Client: Which surface does this 84-residue minibinder cover on its target, a DUF6265 domain-containing protein from Sphingomonadales?

The target: MRRFLVAAAALASAPAAAADFAWMSGCWQQTREDRWTEECWTVPRAGQLMGSGRSGDASGVRSFEFMRIAPGEDGVPVFWGAPGGSPAVPFRQVSTGAREVVFENPVHDFPTRVRYWRDGETLNAEISGREGTKSMSWRFVRM

The starting binder: MLTEEERRRKERKERRREFMRQLEELAKDNPEIRKFIEDHPDMLDDFVDDDDDPIFSMSDMAAMMQHFSKNLDDDEVDDFLDLF

Predicted starting complex, target first:
Amino acid sequence: MRRFLVAAAALASAPAAAADFAWMSGCWQQTREDRWTEECWTVPRAGQLMGSGRSGDASGVRSFEFMRIAPGEDGVPVFWGAPGGSPAVPFRQVSTGAREVVFENPVHDFPTRVRYWRDGETLNAEISGREGTKSMSWRFVRM
Amino acid sequence: MLTEEERRRKERKERRREFMRQLEELAKDNPEIRKFIEDHPDMLDDFVDDDDDPIFSMSDMAAMMQHFSKNLDDDEVDDFLDLF
């Protein structure tokens, strides 16, 4: 009996360049008077971005975070957040668009959801709990 | 004489101070709340001492929300989120 290898080419649109997250690259800040918070992201290389967050005031830096976005073992992007150098918490991509991405970790206490998107020239971020409750958002401008 | 926006900011500042007093009272009988206050003195000082609404990083807000969602009821957490 001959085996037929049926190669069905799926005519799915390739993911937009958003899958590499180049639209997040750069340094971004939100300020009010003397107070500031910022995030910096490297350009992507093989789907990996290194990130840092800092906040403070006119007298100095008060807190920091390290972050990373990289493909998981199955190729799906994972966001890692490590506040103050604490052990990193992973959030797996659950949706993406041209300049938008949502990451989730449903077993984390809070947040369970991290979202980034561009709106015009801004970078926006949101953290939330289950079902999108208890949300807080930031609107960053490029530094 | 205060404008309408200045009045609202003053009211939010007073509510932030009241929230902090309530949190300190809960800390007397809740070791997790007490540890959170002890671990974040600069952040909580900024929360109550700022004349304008405070700005915190995503990680600082996540830390606060993680502790408050575990240790406060839903109405208290919603009240906290309204203070920004």
């Amino acid at each position: 009996m001959r085996r037929f290898l049926v190669a069905a080419a799926a005519l799915a649109s390739a993911p937009a360049a958003a899958a590499d997250f180049a639209w997040m690259s750069g340094c971004w800040q939100q300020t009010r008077e003397d107070r500031w918070t910022e995030e910096c992201w490297t350009v992507p290389r093989a789907g990996q971005l290194m990130g840092s967050g800092r906040s403070g005031d006119a007298s100095g830096v008060r807190s920091f975070e390290f972050m990373r976005i990289a493909p998981g073992e199955d190729g799906v992007p994972v966001f890692w957040g490590a506040p103050g150098g604490s052990p990193a918490v992973p959030f797996r991509q659950v949706s993406t668009g041209a300049r938008e991405v949502v990451f989730e970790n449903p077993v984390h206490d809070f947040p369970t959801r991290v979202r980034y998107w561009r709106d015009g020239e801004t970078l926006n971020a949101e953290i939330s709990g289950r079902e999108g409750t208890k949300s807080m958002s930031w609107r960053f401008v490029r530094m | 004489m205060l404008t309408e926006e200045e009045r609202r900011r003053k009211e939010r500042k007073e509510r932030r101070r009241e929230f902090m007093r309530q949190l300190e009272e809960l800390a007397k009988d809740n070791p997790e709340i007490r540890k959170f206050i002890e671990d974040h003195p600069d952040m909580l000082d900024d929360f109550v001492d700022d004349d304008d609404d405070p700005i915190f990083s995503m990680s600082d807000m996540a830390a606060m929300m993680q502790h408050f969602s575990k240790n406060l009821d839903d109405d208290e957490v919603d009240d906290f989120l309204d203070l920004f």

Consultant: It lies across the target's strands and adjoining loops. An acidic stretch of the binder faces the target's Arg32, Arg35 and Arg62, while its fourth and fifth helices cover Phe110, Lys134, Met136 and Trp138. All structures and binding effects here are computed from models, not measured. Each variant is compared with the template, the best design so far.

Client: Does p.Ile55Asp/p.Ser59Arg reduce the binder's hold?

Consultant: Yes, the predicted hold is greatly reduced, and no reliable pose emerges. In the template, loop residue Ile55 lies against the target's Gln30, Thr31, Arg32 and Thr37, and Ser59 in helix 4 hydrogen-bonds to the target's Glu65. Burying a charge at 55 or crowding 59 could each be responsible.

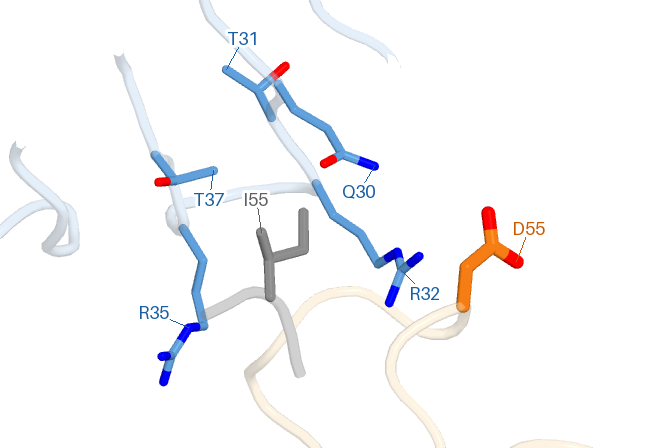
The p.Ile55Asp site near Gln30, Arg32 and Thr37, with the variant laid onto the template's pose (old side chain gray, new orange, target residues blue). Throughout, dashed lines are the polar contacts of just the one model drawn; the text follows the consensus of the predictions, so the two can differ.

Client: Which way does binding move with p.Val77Arg?

Consultant: Sharply downward in the prediction. Val77, in helix 5, rests against the target's Lys134, and with arginine the model finds no convincing placement. A long cation beside that lysine probably brings both crowding and repulsion.

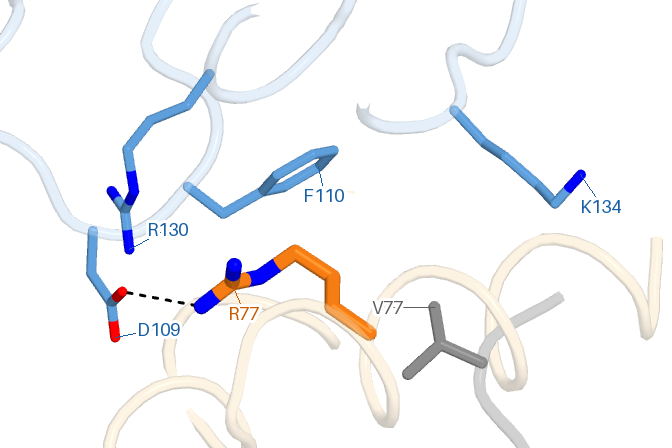
The p.Val77Arg site with the target's Asp109, Phe110, Arg130 and Lys134.

Client: Is p.Asp52Glu a stronger or weaker binder than the template?

Consultant: Neither, it is predicted to be about on par. In the binder's loop, Asp52 touches the target's Arg32 and sits near Glu33. Glutamate reaches a salt bridge with the target's Arg35 but lies close to both Glu33 and Asp34, so attraction and repulsion may cancel. The template stays.

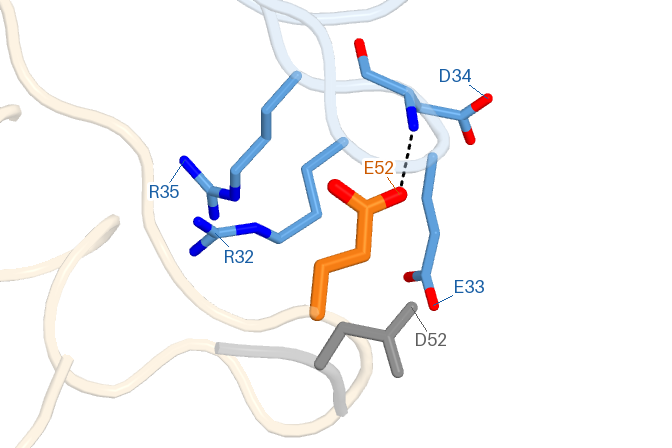
The p.Asp52Glu site with the target's Arg32, Glu33, Asp34 and Arg35.

Client: Does p.Asp53Val loosen the hold?

Consultant: Yes, the modelled hold is reduced. This loop position makes a backbone hydrogen bond to the target's Arg32 with either residue, so the contacts don't explain the loss. Aspartate may better suit the loop's shape or the nearby arginines.

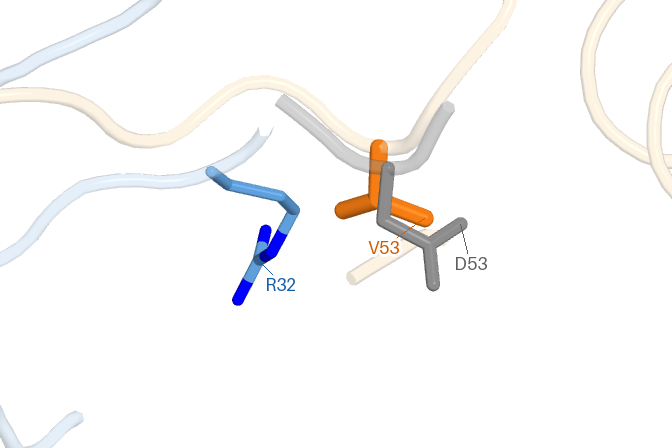
The p.Asp53Val site beside the target's Arg32.

Client: What direction does binding take with p.Asp53Met/p.Ala62Lys?

Consultant: Steeply downward, by prediction, with no dependable pose. Besides replacing the aspartate next to the target's Arg32, this alters Ala62 in helix 4, which only grazes the target's Phe110, Pro111 and Ile127. Lysine seems ill-suited to that nonpolar patch, but the two effects cannot be separated.

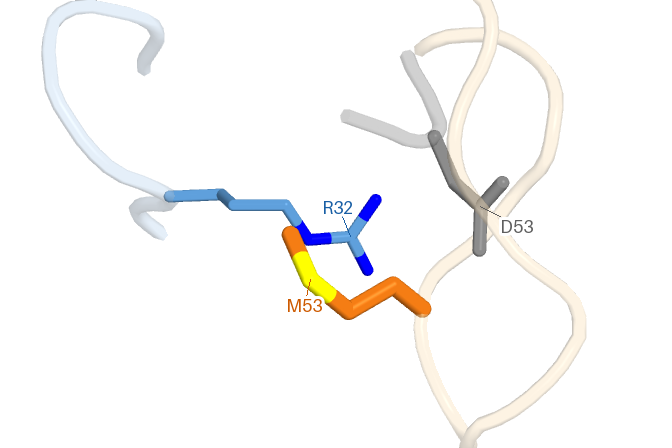
The p.Asp53Met site near the target's Arg32, with the variant laid onto the template's pose.

Client: Is p.Leu81Ala stronger or weaker?

Consultant: Weaker, as modelled. Leu81 in helix 5 leans on the target's Lys134. Alanine still touches it, and the binder's Met65 gains contact with the target's Met136, but a methyl group presumably covers too little of the lysine's hydrocarbon stem.

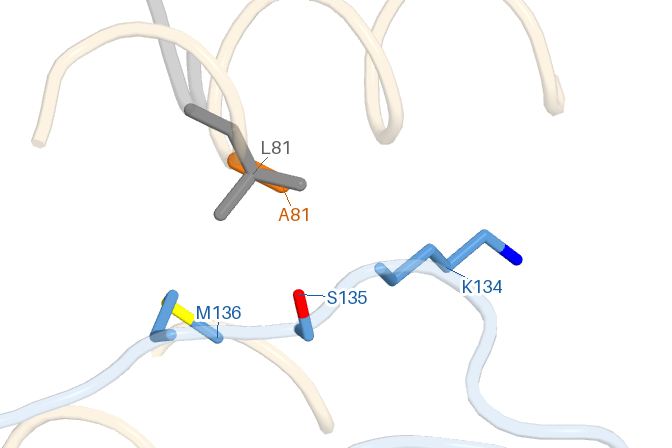
The p.Leu81Ala site with the target's Lys134, Ser135 and Met136.

Client: Does p.Asp60Leu weaken the grip?

Consultant: Yes, the predicted grip is weaker. Asp60 in helix 4 hydrogen-bonds to the target's Ser63, whereas leucine merely brushes it. The binder's Asp53 gains contact with the target's Arg32, but that apparently cannot make up for the lost bond.

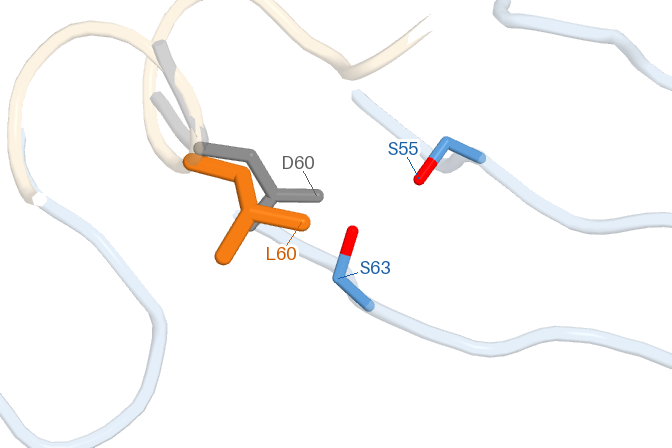
The p.Asp60Leu site with the target's Ser55 and Ser63.

Client: Which way does p.Ile55Leu shift binding?

Consultant: Upward: predicted binding improves. Leucine keeps isoleucine's contacts with the target's Gln30, Thr31, Arg32 and Thr37 and adds packing against Arg35 and Trp36, though the backbone hydrogen bond to Arg35 goes. Branching farther from the backbone seems to fit these strands better. This variant becomes the template.

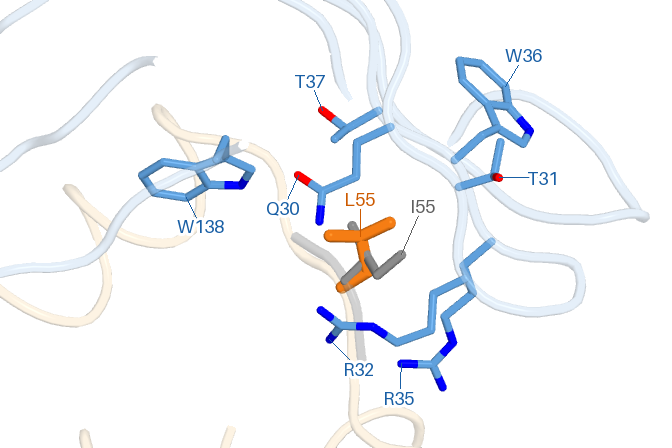
The p.Ile55Leu site among the target's Gln30, Thr31, Arg32, Arg35, Trp36 and Thr37.

Client: Is p.Leu81Asn stronger or weaker than this template?

Consultant: Far weaker in the prediction, with no trustworthy pose. A polar amide replaces the leucine lying on the target's Lys134. Together with the alanine result, that suggests the position needs both size and nonpolar character.

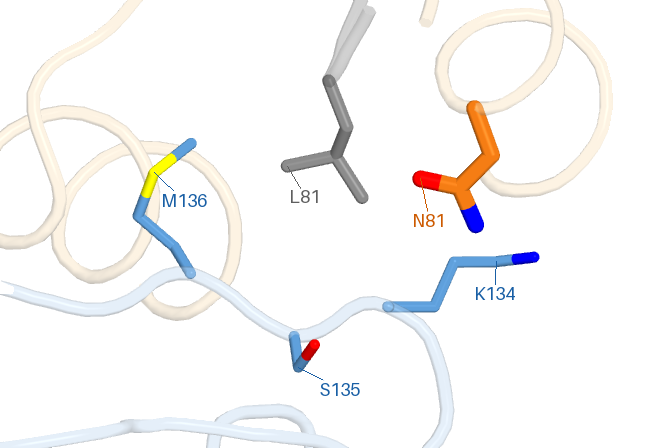
The p.Leu81Asn site near the target's Lys134, Ser135 and Met136, with the variant laid onto the template's pose.

Client: Does p.Asp50Ala reduce the hold?

Consultant: No, the computed hold is about the same. Loop residue Asp50 forms a salt bridge with the target's Arg35 in the starting design but has no consistent partner in this template, and alanine only skims that arginine. There seems to be little to lose here, and the template is unchanged.

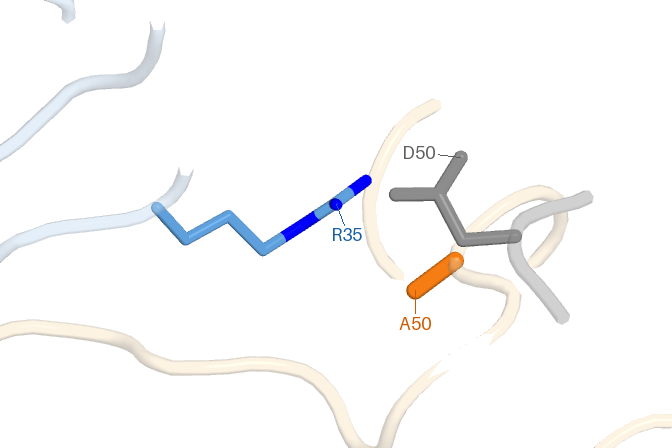
The p.Asp50Ala site beside the target's Arg35.

Client: What is the direction for p.Phe84Val?

Consultant: Downward: predicted binding deteriorates badly. Phe84, the binder's last residue, lies on the target's Met136. Valine makes no lasting target contact, and the binder's Asp74 loses touch with the target's Lys134. The large ring probably anchors this edge of the interface.

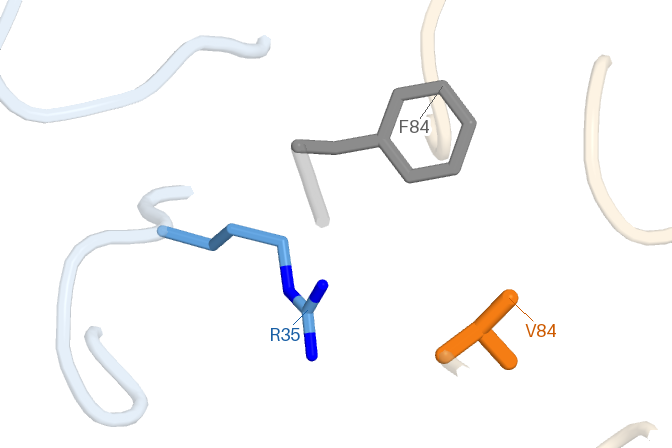
The p.Phe84Val site with the target's Arg35, the old binder laid onto the new pose.

Client: Is p.Asp52Glu/p.Asp60Glu stronger or weaker?

Consultant: Stronger, the model predicts. Glu52 adds a salt bridge and a backbone hydrogen bond to the target's Arg35, while remaining near Glu33 and Asp34. Glu60 keeps the bond to the target's Ser63 and also reaches Ser55 and forms a salt bridge with Arg62. Elsewhere, the binder's Arg9 pairs with the target's Glu33.

The mutation at 52 is neutral alone on the earlier template, which hints that the longer reach at 60 matters, but Glu60 is never tested alone. Both mutations enter the template.

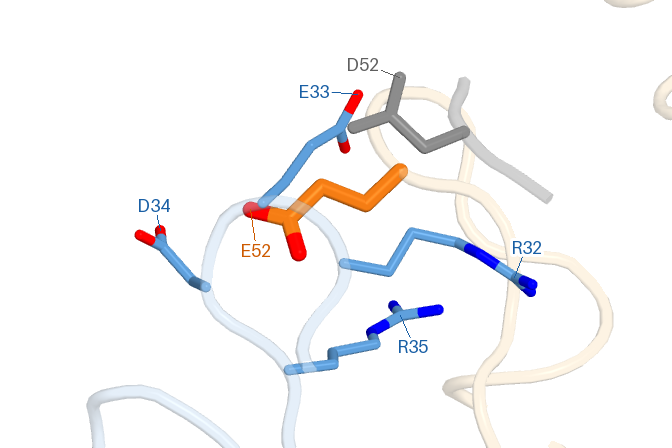
The p.Asp52Glu site in the double variant, with the target's Arg32, Glu33, Asp34 and Arg35.

Client: Does p.Met65Ile lessen the hold?

Consultant: No, the predicted hold becomes firmer. Both residues, in helix 4, pack against the target's Phe110 and Lys134. With isoleucine, the binder's Ser59, Ala62 and Gln66 gain packing on the target's Pro83, Phe110 and Asp109 respectively, although the binder's Asp78 loses its salt bridge to Lys134. The more compact side chain may let the helix settle closer. It is carried forward.

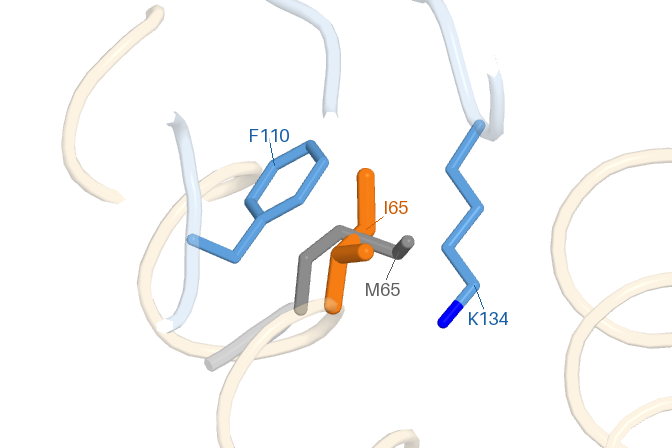
The p.Met65Ile site with the target's Phe110 and Lys134.

Client: Which way does binding go with p.Asp53Ala/p.Met61Phe?

Consultant: Far downward, as computed. Met61 in helix 4 sits on the target's Met136 and Trp138, and phenylalanine additionally touches Phe110, Ile127 and Ser135. The backbone bond from position 53 moves from the target's Arg35, its partner in this template, to Arg32. The binder's Arg9 and Asp42 lose their contacts with the target's Glu33 and Arg62. The added contacts may reflect a displaced binder, and either mutation could be the cause.

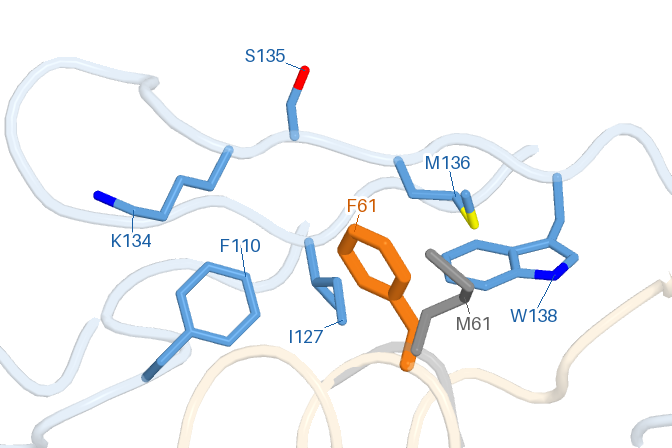
The p.Met61Phe site in the double variant, with the target's Phe110, Ile127, Met136 and Trp138.

Client: Is p.Met61Phe alone stronger or weaker than the template?

Consultant: Much weaker by prediction, and no credible pose forms, so this mutation is damaging by itself. Flexible methionine can probably mold itself against the target's Met136 and Trp138 where a rigid ring cannot.

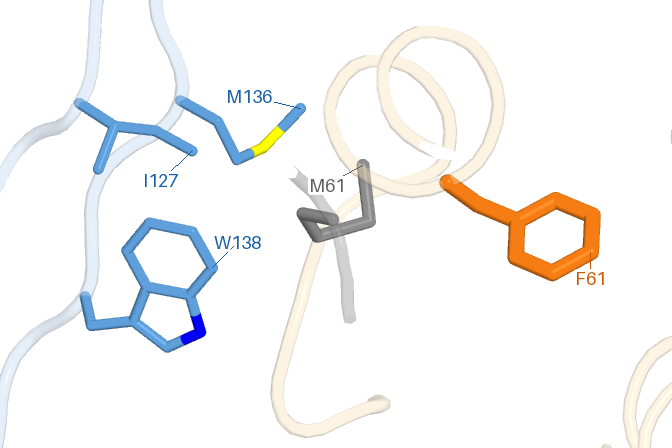
The p.Met61Phe site near the target's Ile127, Met136 and Trp138, with the variant laid onto the template's pose.

Client: Does p.Leu55Lys reduce the hold?

Consultant: Yes, the expected hold falls drastically, leaving no reliable pose. Leu55 nestles among the target's Gln30 to Arg32 and Arg35 to Thr37. Lysine would likely bury a positive charge next to those arginines.

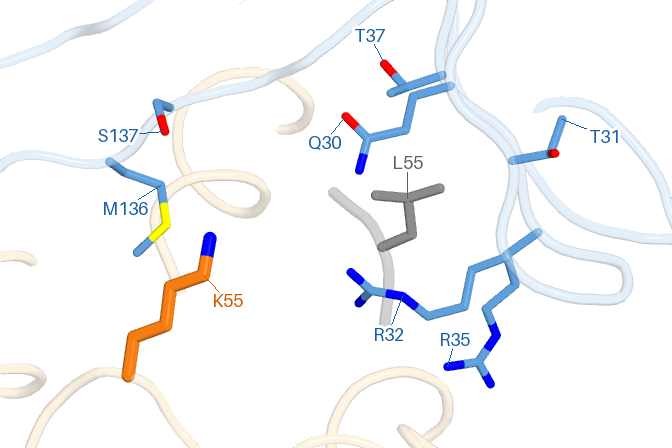
The p.Leu55Lys site near the target's Gln30, Arg32, Arg35 and Thr37, with the variant laid onto the template's pose.

Client: In which direction does p.Asp53Gln move binding?

Consultant: Strongly downward in the model. Aspartate's backbone bond to the target's Arg35 disappears, and glutamine only grazes Gln30, Arg32 and Arg139. The binder's Glu60 gains a salt bridge to Arg35, but its Arg9, Asp42 and Asp46 all lose interactions. As with valine, removing the short acid may unsettle the loop.

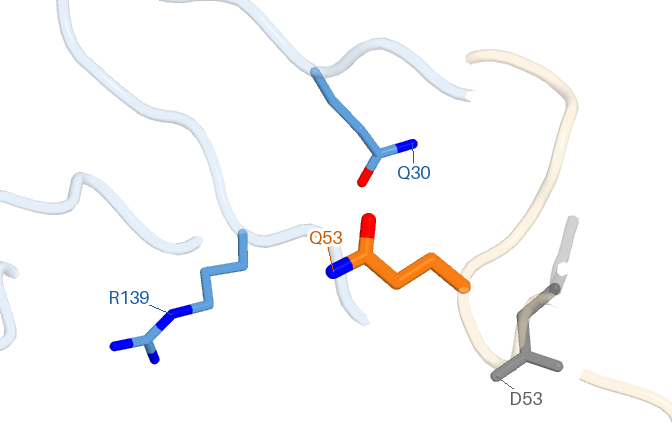
The p.Asp53Gln site with the target's Gln30 and Arg139, the old binder laid onto the new pose.

Client: Which design is best overall?

Consultant: The one carrying p.Asp52Glu/p.Ile55Leu/p.Asp60Glu/p.Met65Ile. It is predicted to bind far better than the starting design, with a confidently modelled interface.

Its sequence: MLTEEERRRKERKERRREFMRQLEELAKDNPEIRKFIEDHPDMLDDFVDDDEDPLFSMSEMAAMIQHFSKNLDDDEVDDFLDLF

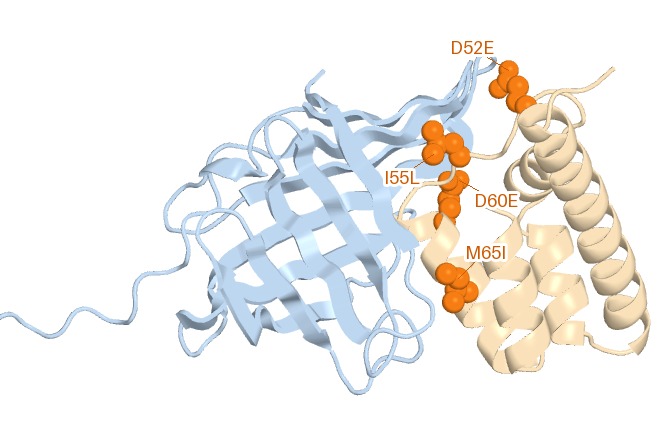
The final complex, with the target pale blue, the binder pale orange and the side chains that differ from the start as orange spheres.

Client: What does this target want from a binder?

Consultant: The predictions favor well-fitted nonpolar side chains at the packing sites. That means leucine at binder position 55 on the strands around the target's Thr37, methionine at 61 against Met136 and Trp138, and isoleucine at 65 against Phe110 and Lys134. Val77, Leu81 and Phe84 complete the cover over the target's Lys134 and Met136.

They also favor acids facing the target's Arg35 and Arg62, with the binder's Glu52 and Glu60 taken as a pair, position 60 able to hydrogen-bond to the target's Ser63, and aspartate kept at 53. Position 50 tolerates alanine. They argue against charge at 55, arginine at 77, a rigid ring at 61, leucine at 60, a small or polar residue at 81, and shrinking the side chain at 84.